User: The target is 50S ribosomal protein L29 from Bacillaceae.

Target sequence: MIYYLFNEKERVQLEDLLCHELIEVRALLDKAEIVGRSDMSKFRALKEKRELLLCLFYKISNNKEERLDL

Starting antibody Fv: VH: EVQLVQSGAEVKKPGASVKVSCKASGYTLTSNDIHWVRQAPGQGLEWIGGILFLVLFIKYRRKFQGRVTMTADTSTSTVYMELSSLRSEDTAVYYCTREYSTPEIRKLDYWGQGTLVTVSS VL: DVQVTQSPSSLSASVGDRVTITCRSSQSLDGGPGPPSLSWYLHKPGKAPQLLIYGASSRASGVPDRFSGSGSGTDFTLTISSLQPEDFATYYCLQDQFLSKTFGQGTKVEIK

Co-folded model of the target and the binder:
Amino acid sequence: MIYYLFNEKERVQLEDLLCHELIEVRALLDKAEIVGRSDMSKFRALKEKRELLLCLFYKISNNKEERLDL
Amino acid sequence: EVQLVQSGAEVKKPGASVKVSCKASGYTLTSNDIHWVRQAPGQGLEWIGGILFLVLFIKYRRKFQGRVTMTADTSTSTVYMELSSLRSEDTAVYYCTREYSTPEIRKLDYWGQGTLVTVSS
Amino acid sequence: DVQVTQSPSSLSASVGDRVTITCRSSQSLDGGPGPPSLSWYLHKPGKAPQLLIYGASSRASGVPDRFSGSGSGTDFTLTISSLQPEDFATYYCLQDQFLSKTFGQGTKVEIK
Repeated sequence: MIYYLFNEKERVQLEDLLCHELIEVRALLDKAEIVGRSDMSKFRALKEKRELLLCLFYKISNNKEERLDL
Repeated sequence: EVQLVQSGAEVKKPGASVKVSCKASGYTLTSNDIHWVRQAPGQGLEWIGGILFLVLFIKYRRKFQGRVTMTADTSTSTVYMELSSLRSEDTAVYYCTREYSTPEIRKLDYWGQGTLVTVSS
Repeated sequence: DVQVTQSPSSLSASVGDRVTITCRSSQSLDGGPGPPSLSWYLHKPGKAPQLLIYGASSRASGVPDRFSGSGSGTDFTLTISSLQPEDFATYYCLQDQFLSKTFGQGTKVEIK
């Protein structure tokens, strides 16, 4: 396991970058039409990417914000 | 046709808690982030925090961290804000508001009617 | 934390006047993929705030063209080209370039 230290400016920039990417992935998921097994594989890959990005976002968050469980 | 309808006015004593509701209609609640903003008498608008549905996260302004809890009930299309350990300076009109956001644009396009919370000893 | 300061705190004007309100951010709001995330709101007592301008210069739907916004970096301006009776209100800028949002302290526009 490797650890890195970020200052507040770096942390805020990473937070913003992850938010932009999460918004984009959400848009791709909303446009996805699942017709066959190939579409299902791509849809799962997008969902896995979203979960990884959310995990990264939660790791770099500085405030005691709460995760939203739906 | 988007509407945000809030619960009614509240009167509380210092040290108590208040829970304000905001019911969304005319769109799917989880499609847009919801924020809470207040205005104390003689003061400007103050952002309290928001439920960030787009990233499944809740962000609070640092000043309110530890005293505020925001929740959502998707089955009733309702979000809630609970503020605890109330002080007289928490007397304000509390608004919920919807954020429209894309990678390029952020704006608070729809607002609830406001809920007056009065904290008096 | 990003600080946002409006000027003036209040002003008195007559119908037909050109009104200019400024908003200054402690950090540049440039750098995102779109225009600076700076918006302007109108607020009247007993009513909810109303979006006027977003992305520094874009008018929201239904907002009259006498309202215009401009600026970049740290300095932003709302202009009302010819003040109307319904324009007497308090105006707020909002930075939301980052996850935390910051309102200016407000500018009250009163009838002379």

Expert: All the structures and binding outcomes discussed here are computational predictions, and none has been measured.

User: Numbering each chain sequentially, with H: and L: for the antibody's heavy and light chains and no prefix for the target, is complex formation favoured or disfavoured by methionine in place of H:Leu56?

Expert: Neither; predicted formation is about the same. This CDR-H2 replacement trades a branched hydrophobic side chain for a more flexible one. Neither version settles into a reliable pose on the target, so there are no contacts to compare. The starting design remains the current lead.

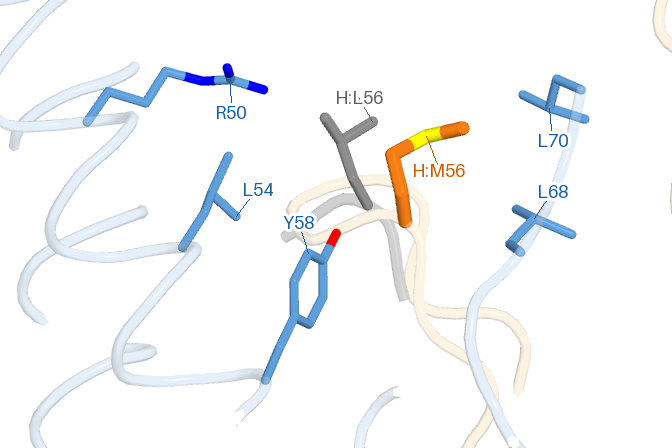
Methionine (orange) in place of H:Leu56 (gray), with target Arg50, Leu54, Tyr58, Leu68 and Leu70 in blue. Dashes in these pictures mark polar contacts in a single prediction; a bond that most other predictions lack is treated as absent in the text.

User: Does threonine in place of H:Phe57 improve binding, or is it a liability?

Expert: It improves predicted binding greatly. Where the starting design has no dependable placement, this mutant docks with H:Thr57, in CDR-H2, against target Glu65. A small polar side chain may suit this charged target loop better than a bulky ring does. The mutant becomes the current lead.

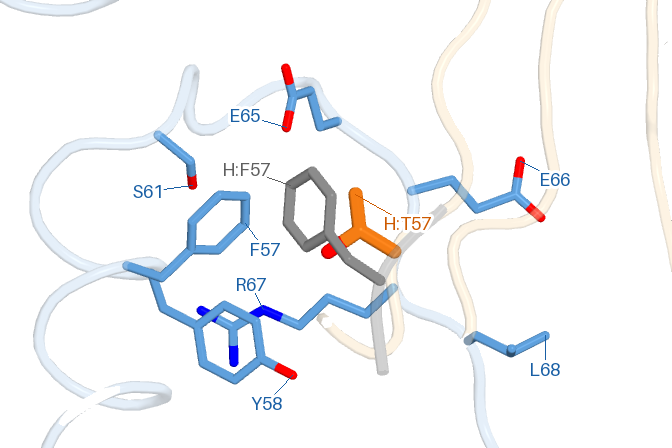
Threonine in place of H:Phe57, with target Phe57, Ser61, Glu65 and Glu66.

User: What happens to binding with valine in place of H:Pro103?

Expert: It likely stays put. Both residues rest against Ile23 and Glu24 on a target helix, which suggests that either compact nonpolar side chain can fill this CDR-H3 position. A hydrogen bond from H:Ser101 to Arg26 disappears at no evident cost. The current lead keeps proline.

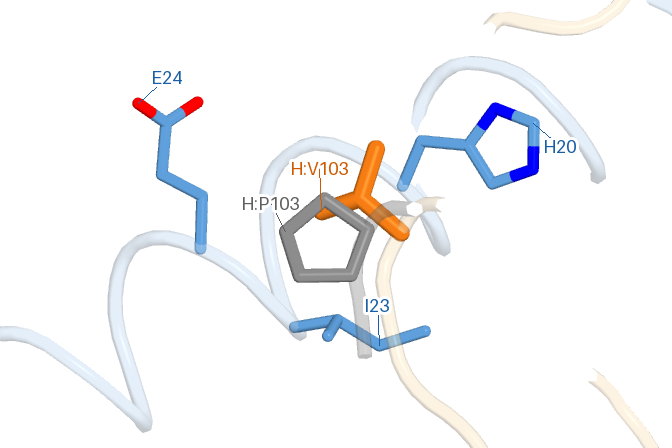
Valine in place of H:Pro103, with target His20, Ile23 and Glu24.

User: Is complex formation favoured or disfavoured by valine in place of H:Leu54?

Expert: Disfavoured, according to the prediction. This CDR-H2 leucine lies across target Cys19, Leu22, Ile23 and Arg26. Valine, one carbon shorter, keeps the last three but misses Cys19. Neighbouring H:Val55 picks up Cys19 while losing its backbone hydrogen bond to Tyr58. New packing of H:Leu56 on Leu68 and H:Lys59 on Glu65 apparently does not compensate, and leucine stays.

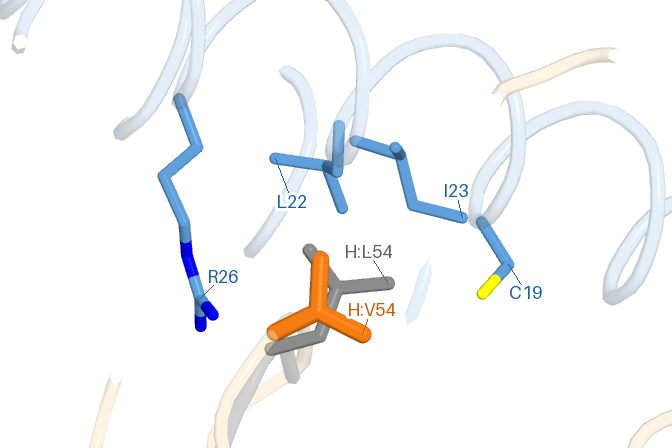
Valine in place of H:Leu54, with target Cys19, Leu22, Ile23 and Arg26.

User: Does aspartate in place of H:Leu56 improve binding, or is it a liability?

Expert: It's a severe predicted liability. In the current lead, H:Leu56 forms a backbone-to-backbone hydrogen bond with target Leu68, whereas the mutant has no reliable pose. Aspartate has the same backbone groups, so the trouble may lie in bringing a charge, which prefers water, close to nonpolar target residues. Leucine is retained.

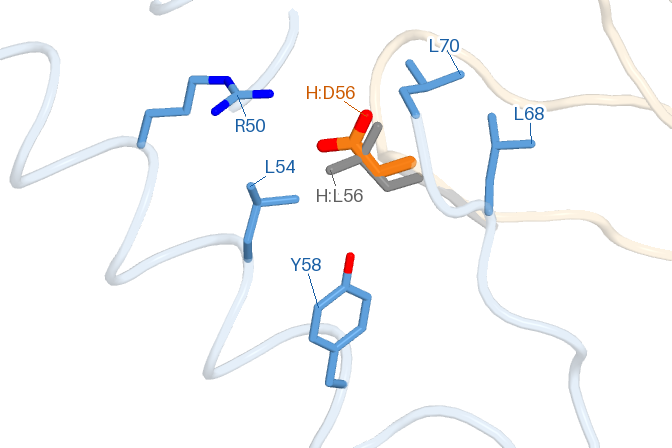
Aspartate in place of H:Leu56, overlaid on the current lead's pose, with target Arg50, Tyr58, Leu68 and Leu70.

User: What happens to binding with arginine in place of L:Phe98?

Expert: It likely changes little. In CDR-L3, phenylalanine touches target Val12 and Asp16. Arginine instead makes a salt bridge with Asp16, contacts Cys19 and hydrogen-bonds to His20, while the H:Ser101 bond to Arg26 is lost. The new polar interactions may only repay the cost of drawing arginine out of water. The current lead is unchanged.

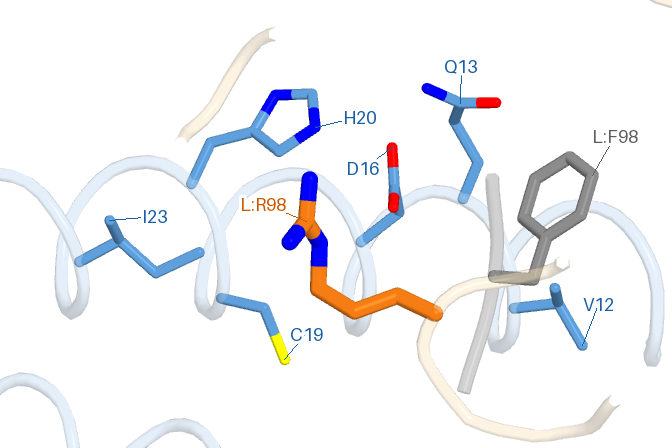
Arginine in place of L:Phe98, with target Val12, Asp16, Cys19 and His20.

User: Is complex formation favoured or disfavoured by glutamate in place of L:Leu99?

Expert: It is predicted to be disfavoured. This CDR-L3 leucine nestles against target Glu15, Cys19 and Phe57. Glutamate gives up that packing and brings a negative charge near Glu15 and Glu65. Several heavy-chain contacts also shift, but lost hydrophobic contact and charge repulsion are the plausible causes. The replacement is dropped.

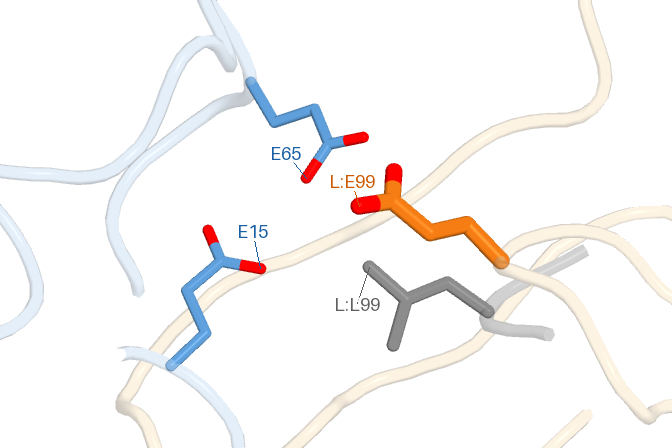
Glutamate in place of L:Leu99, with the earlier binder overlaid on the mutant's pose beside target Glu15 and Glu65.

User: Does tyrosine in place of H:Val55 improve binding, or is it a liability?

Expert: It's a large liability in the model. Valine, in CDR-H2, meets target Phe57 and hydrogen-bonds through its backbone to Tyr58. Tyrosine keeps both and also reaches Cys19 and Leu22. However, H:Leu54 loses those same two residues, and H:Thr57 leaves Glu65. The large ring seems to win its contacts by displacing its neighbours, and valine stays.

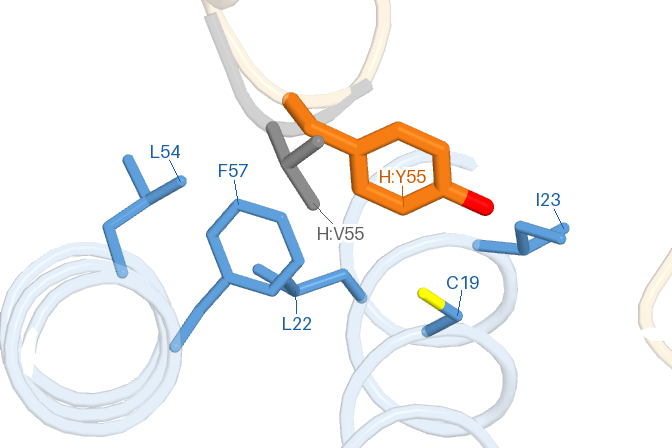
Tyrosine in place of H:Val55, with target Cys19, Leu22, Ile23 and Phe57.

User: What happens to binding with phenylalanine in place of H:Leu56?

Expert: It likely goes down sharply. Leucine pairs its backbone with target Leu68, but the mutant cannot be placed with confidence. Since aspartate also fares badly, the position may need both nonpolar character and a suitable shape, though without a trustworthy pose that is only an inference. The current lead stands.

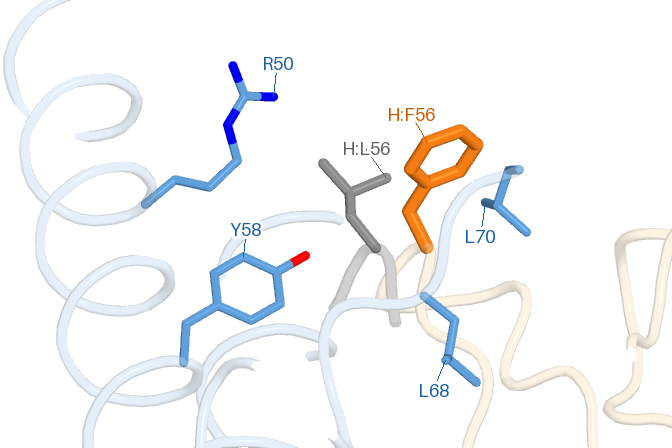
Phenylalanine in place of H:Leu56, with target Arg50, Tyr58, Leu68 and Leu70.

User: Is complex formation favoured or disfavoured by asparagine in place of H:Phe53?

Expert: Strongly disfavoured, as computed. The CDR-H2 phenylalanine covers Leu68 and Leu70 at the end of the target chain, and with asparagine no convincing pose emerges. A small polar amide is probably a poor substitute for a broad nonpolar ring against two leucines. Phenylalanine is kept.

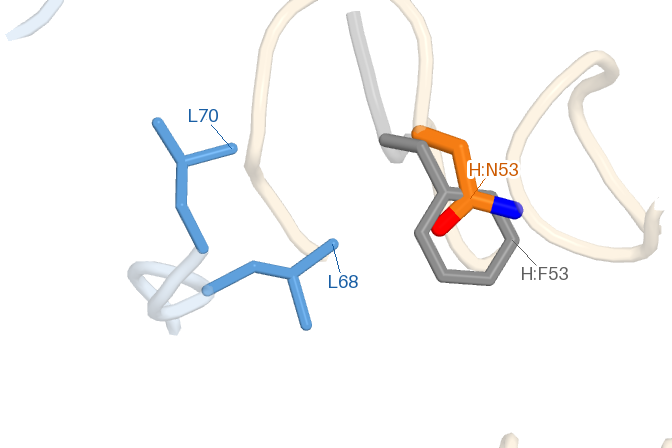
Asparagine in place of H:Phe53, with target Leu68 and Leu70.

User: Does aspartate in place of L:Gln97 improve binding, or is it a liability?

Expert: It improves modelled binding. Glutamine, in CDR-L3, hydrogen-bonds to target Asp16, while aspartate makes no lasting target contact, so the local contacts do not explain the gain. The effect may be indirect, as H:Lys59 now lies against Glu65 and is no longer near the like-charged Arg11. This mutant, which also carries H:Thr57, becomes the current lead.

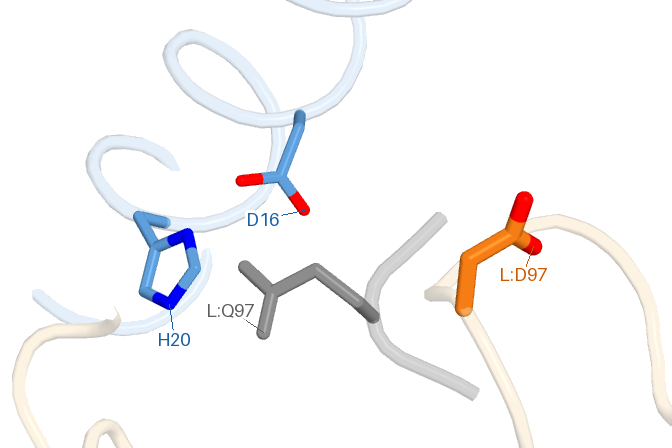
Aspartate in place of L:Gln97, with target Asp16 and His20.

User: What happens to binding with phenylalanine back in place of H:Thr57?

Expert: It likely goes down. Threonine touches only Glu65, while phenylalanine reaches target Phe57, Glu65 and Glu66. Touching more residues need not mean fitting better, and the ring may shield the acidic groups from water without offering them a polar partner. Threonine is preferred in both backgrounds and stays.

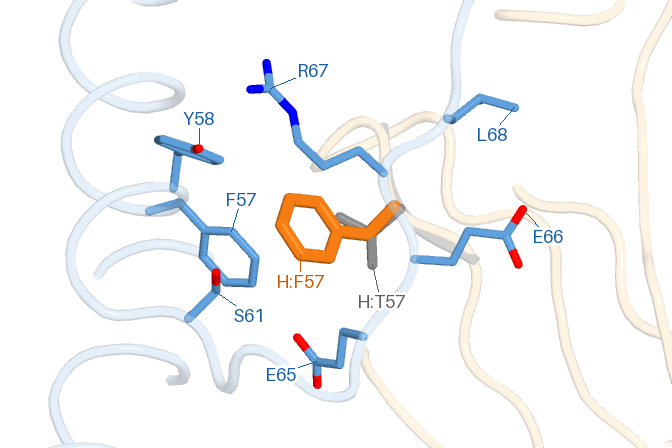
Phenylalanine in place of H:Thr57, with target Phe57, Glu65 and Glu66.

User: Is complex formation favoured or disfavoured by isoleucine in place of H:Leu54?

Expert: Disfavoured in the prediction. In the current lead, leucine contacts target Cys19, Leu22 and Ile23, while isoleucine contacts Leu22, Ile23 and Arg26. Like valine, it branches next to the backbone and misses Cys19. Because it matches leucine in size, shape appears to be what matters. Leucine remains.

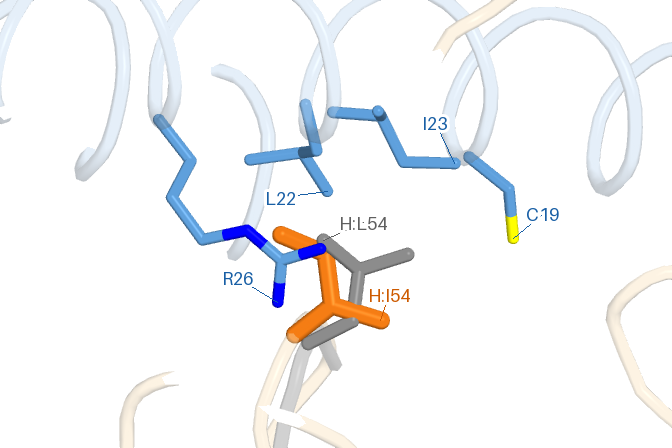
Isoleucine in place of H:Leu54, with target Cys19, Leu22, Ile23 and Arg26.

User: Does leucine in place of H:Phe53 improve binding, or is it a liability?

Expert: It's expected to be a major liability. Leucine keeps the contact with target Leu68 but loses Leu70. Together with the asparagine result, this suggests that hydrophobicity alone is not enough and that the ring's breadth is needed to span both leucines. The current lead keeps phenylalanine.

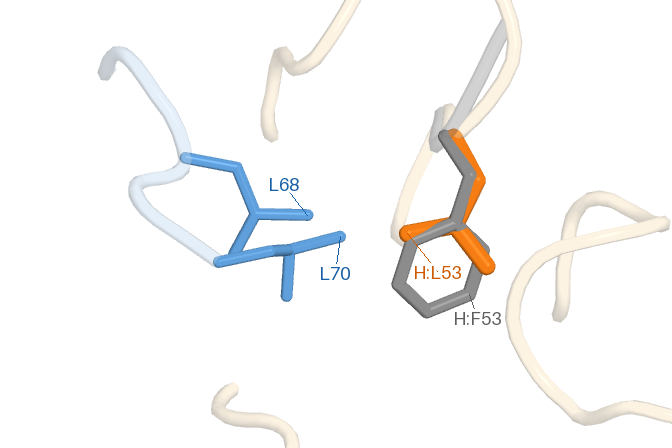
Leucine in place of H:Phe53, with target Leu68 and Leu70.

User: What happens to binding with lysine in place of H:Ser101?

Expert: It likely falls. The CDR-H3 serine only grazes target Ile23 and Arg26, whereas lysine presses against Ile23. Elsewhere, H:Leu56 gains Leu70 and H:Pro103 gains His20, but H:Lys59 loses Glu65 and L:Phe98 loses His20. These exchanges give no clear explanation, although a long positive side chain may be unwelcome near Arg26. Serine stays.

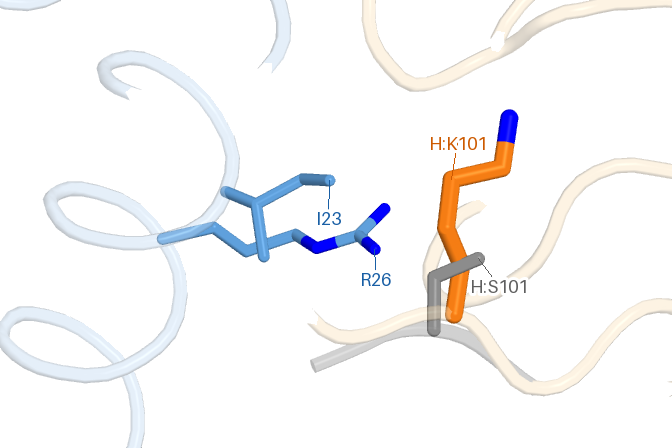
Lysine in place of H:Ser101, with target Ile23 and Arg26.

User: Is complex formation favoured or disfavoured by threonine in place of L:Leu99?

Expert: It is computed to be disfavoured. Of leucine's target partners, Glu15, Cys19 and Phe57, the shorter threonine retains only Phe57. H:Lys59 also comes near Arg11 again. As both a charged and an uncharged polar replacement do worse here, leucine's nonpolar reach probably matters. It is retained.

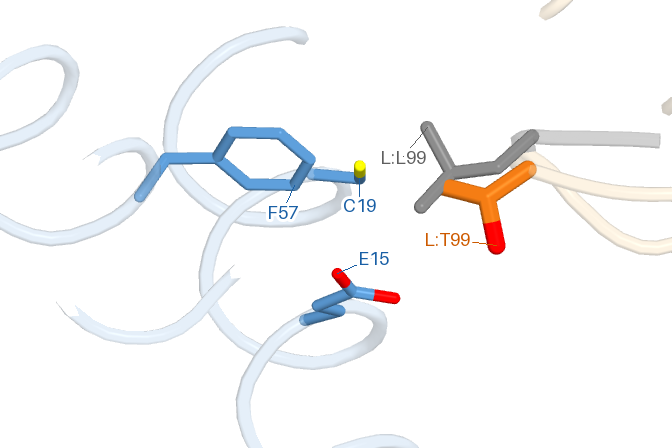
Threonine in place of L:Leu99, with target Glu15, Cys19 and Phe57.

User: Does proline in place of L:Phe98 improve binding, or is it a liability?

Expert: It improves predicted binding. In the current lead, phenylalanine lies on target Cys19, His20 and Ile23. Proline merely brushes Cys19 and Ile23, while H:Pro103 gains a contact with Ala27. Proline may stiffen CDR-L3, or removing the ring may let CDR-H3 settle along the helix, but the contacts cannot decide this. The mutant becomes the current lead.

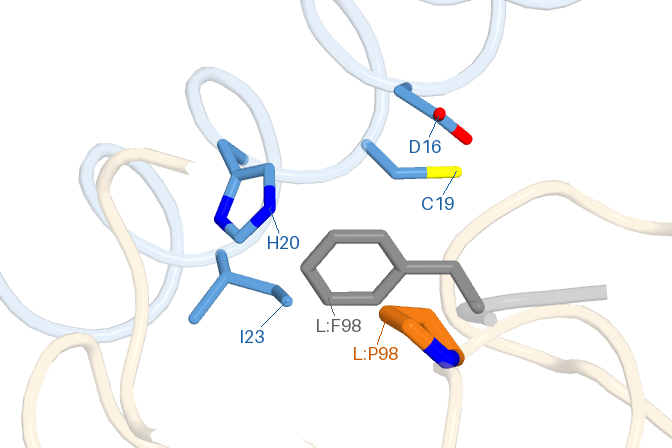
Proline in place of L:Phe98, with target Asp16, Cys19, His20 and Ile23.

User: What happens to binding with aspartate in place of H:Leu54?

Expert: It likely drops steeply. Aspartate forms a salt bridge with target Arg26 but abandons Cys19, Leu22 and Ile23. Among other shifts, H:Lys59 gains a salt bridge with Glu15, while H:Thr57 loses Glu65 and L:Pro33 loses His20. The new charge pairs apparently cannot replace leucine's cover of the hydrophobic helix face, and the replacement is not kept.

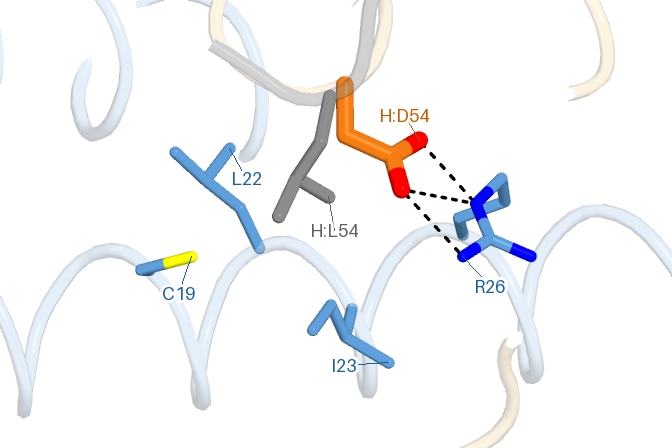
Aspartate in place of H:Leu54, with target Cys19, Leu22, Ile23 and Arg26.

User: Which design ranks best overall?

Expert: The best carries threonine in place of H:Phe57, aspartate in place of L:Gln97 and proline in place of L:Phe98. It is predicted to bind far better than the start, with a confidently modelled interface.

Its sequence: VH: EVQLVQSGAEVKKPGASVKVSCKASGYTLTSNDIHWVRQAPGQGLEWIGGILFLVLTIKYRRKFQGRVTMTADTSTSTVYMELSSLRSEDTAVYYCTREYSTPEIRKLDYWGQGTLVTVSS VL: DVQVTQSPSSLSASVGDRVTITCRSSQSLDGGPGPPSLSWYLHKPGKAPQLLIYGASSRASGVPDRFSGSGSGTDFTLTISSLQPEDFATYYCLQDDPLSKTFGQGTKVEIK

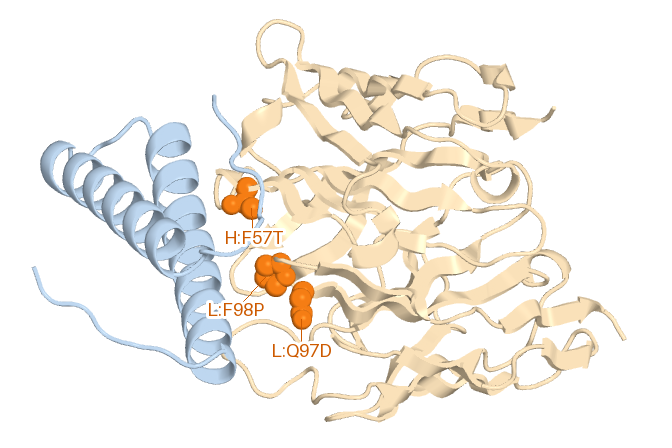
The whole final complex, with the target pale blue, the binder pale orange and side chains that differ from the start as orange spheres.

User: What does this target want from a binder?

Expert: The predictions favour an interface carried by CDR-H2, with closely fitted hydrophobic side chains. That means an aromatic ring at H:53 spanning Leu68 and Leu70, leucine at H:54 on Cys19, Leu22 and Ile23, and a compact valine at H:55 on target Phe57. The backbones of H:Leu56 and H:Ile58 pair with Leu68 and Glu66, respectively. Polar partners meet the acidic loop: a small threonine at H:57 against Glu65, H:Lys59 in a salt bridge with Glu65, and framework H:Tyr60 hydrogen-bonded to Glu66.

On the light chain, the predictions favour leucine at L:99 against Glu15, Cys19 and Phe57, preceded by aspartate and proline, which make little direct contact. In CDR-H3, they prefer serine to lysine at H:101 and accept proline or valine at H:103.

They argue against aromatic rings at H:55, H:56 and H:57, smaller side chains at H:53, valine or isoleucine at H:54, aspartate at H:54 or H:56, and polar residues at L:99. Extra contacts or salt bridges bring no predicted benefit here when they come at the expense of that central hydrophobic packing.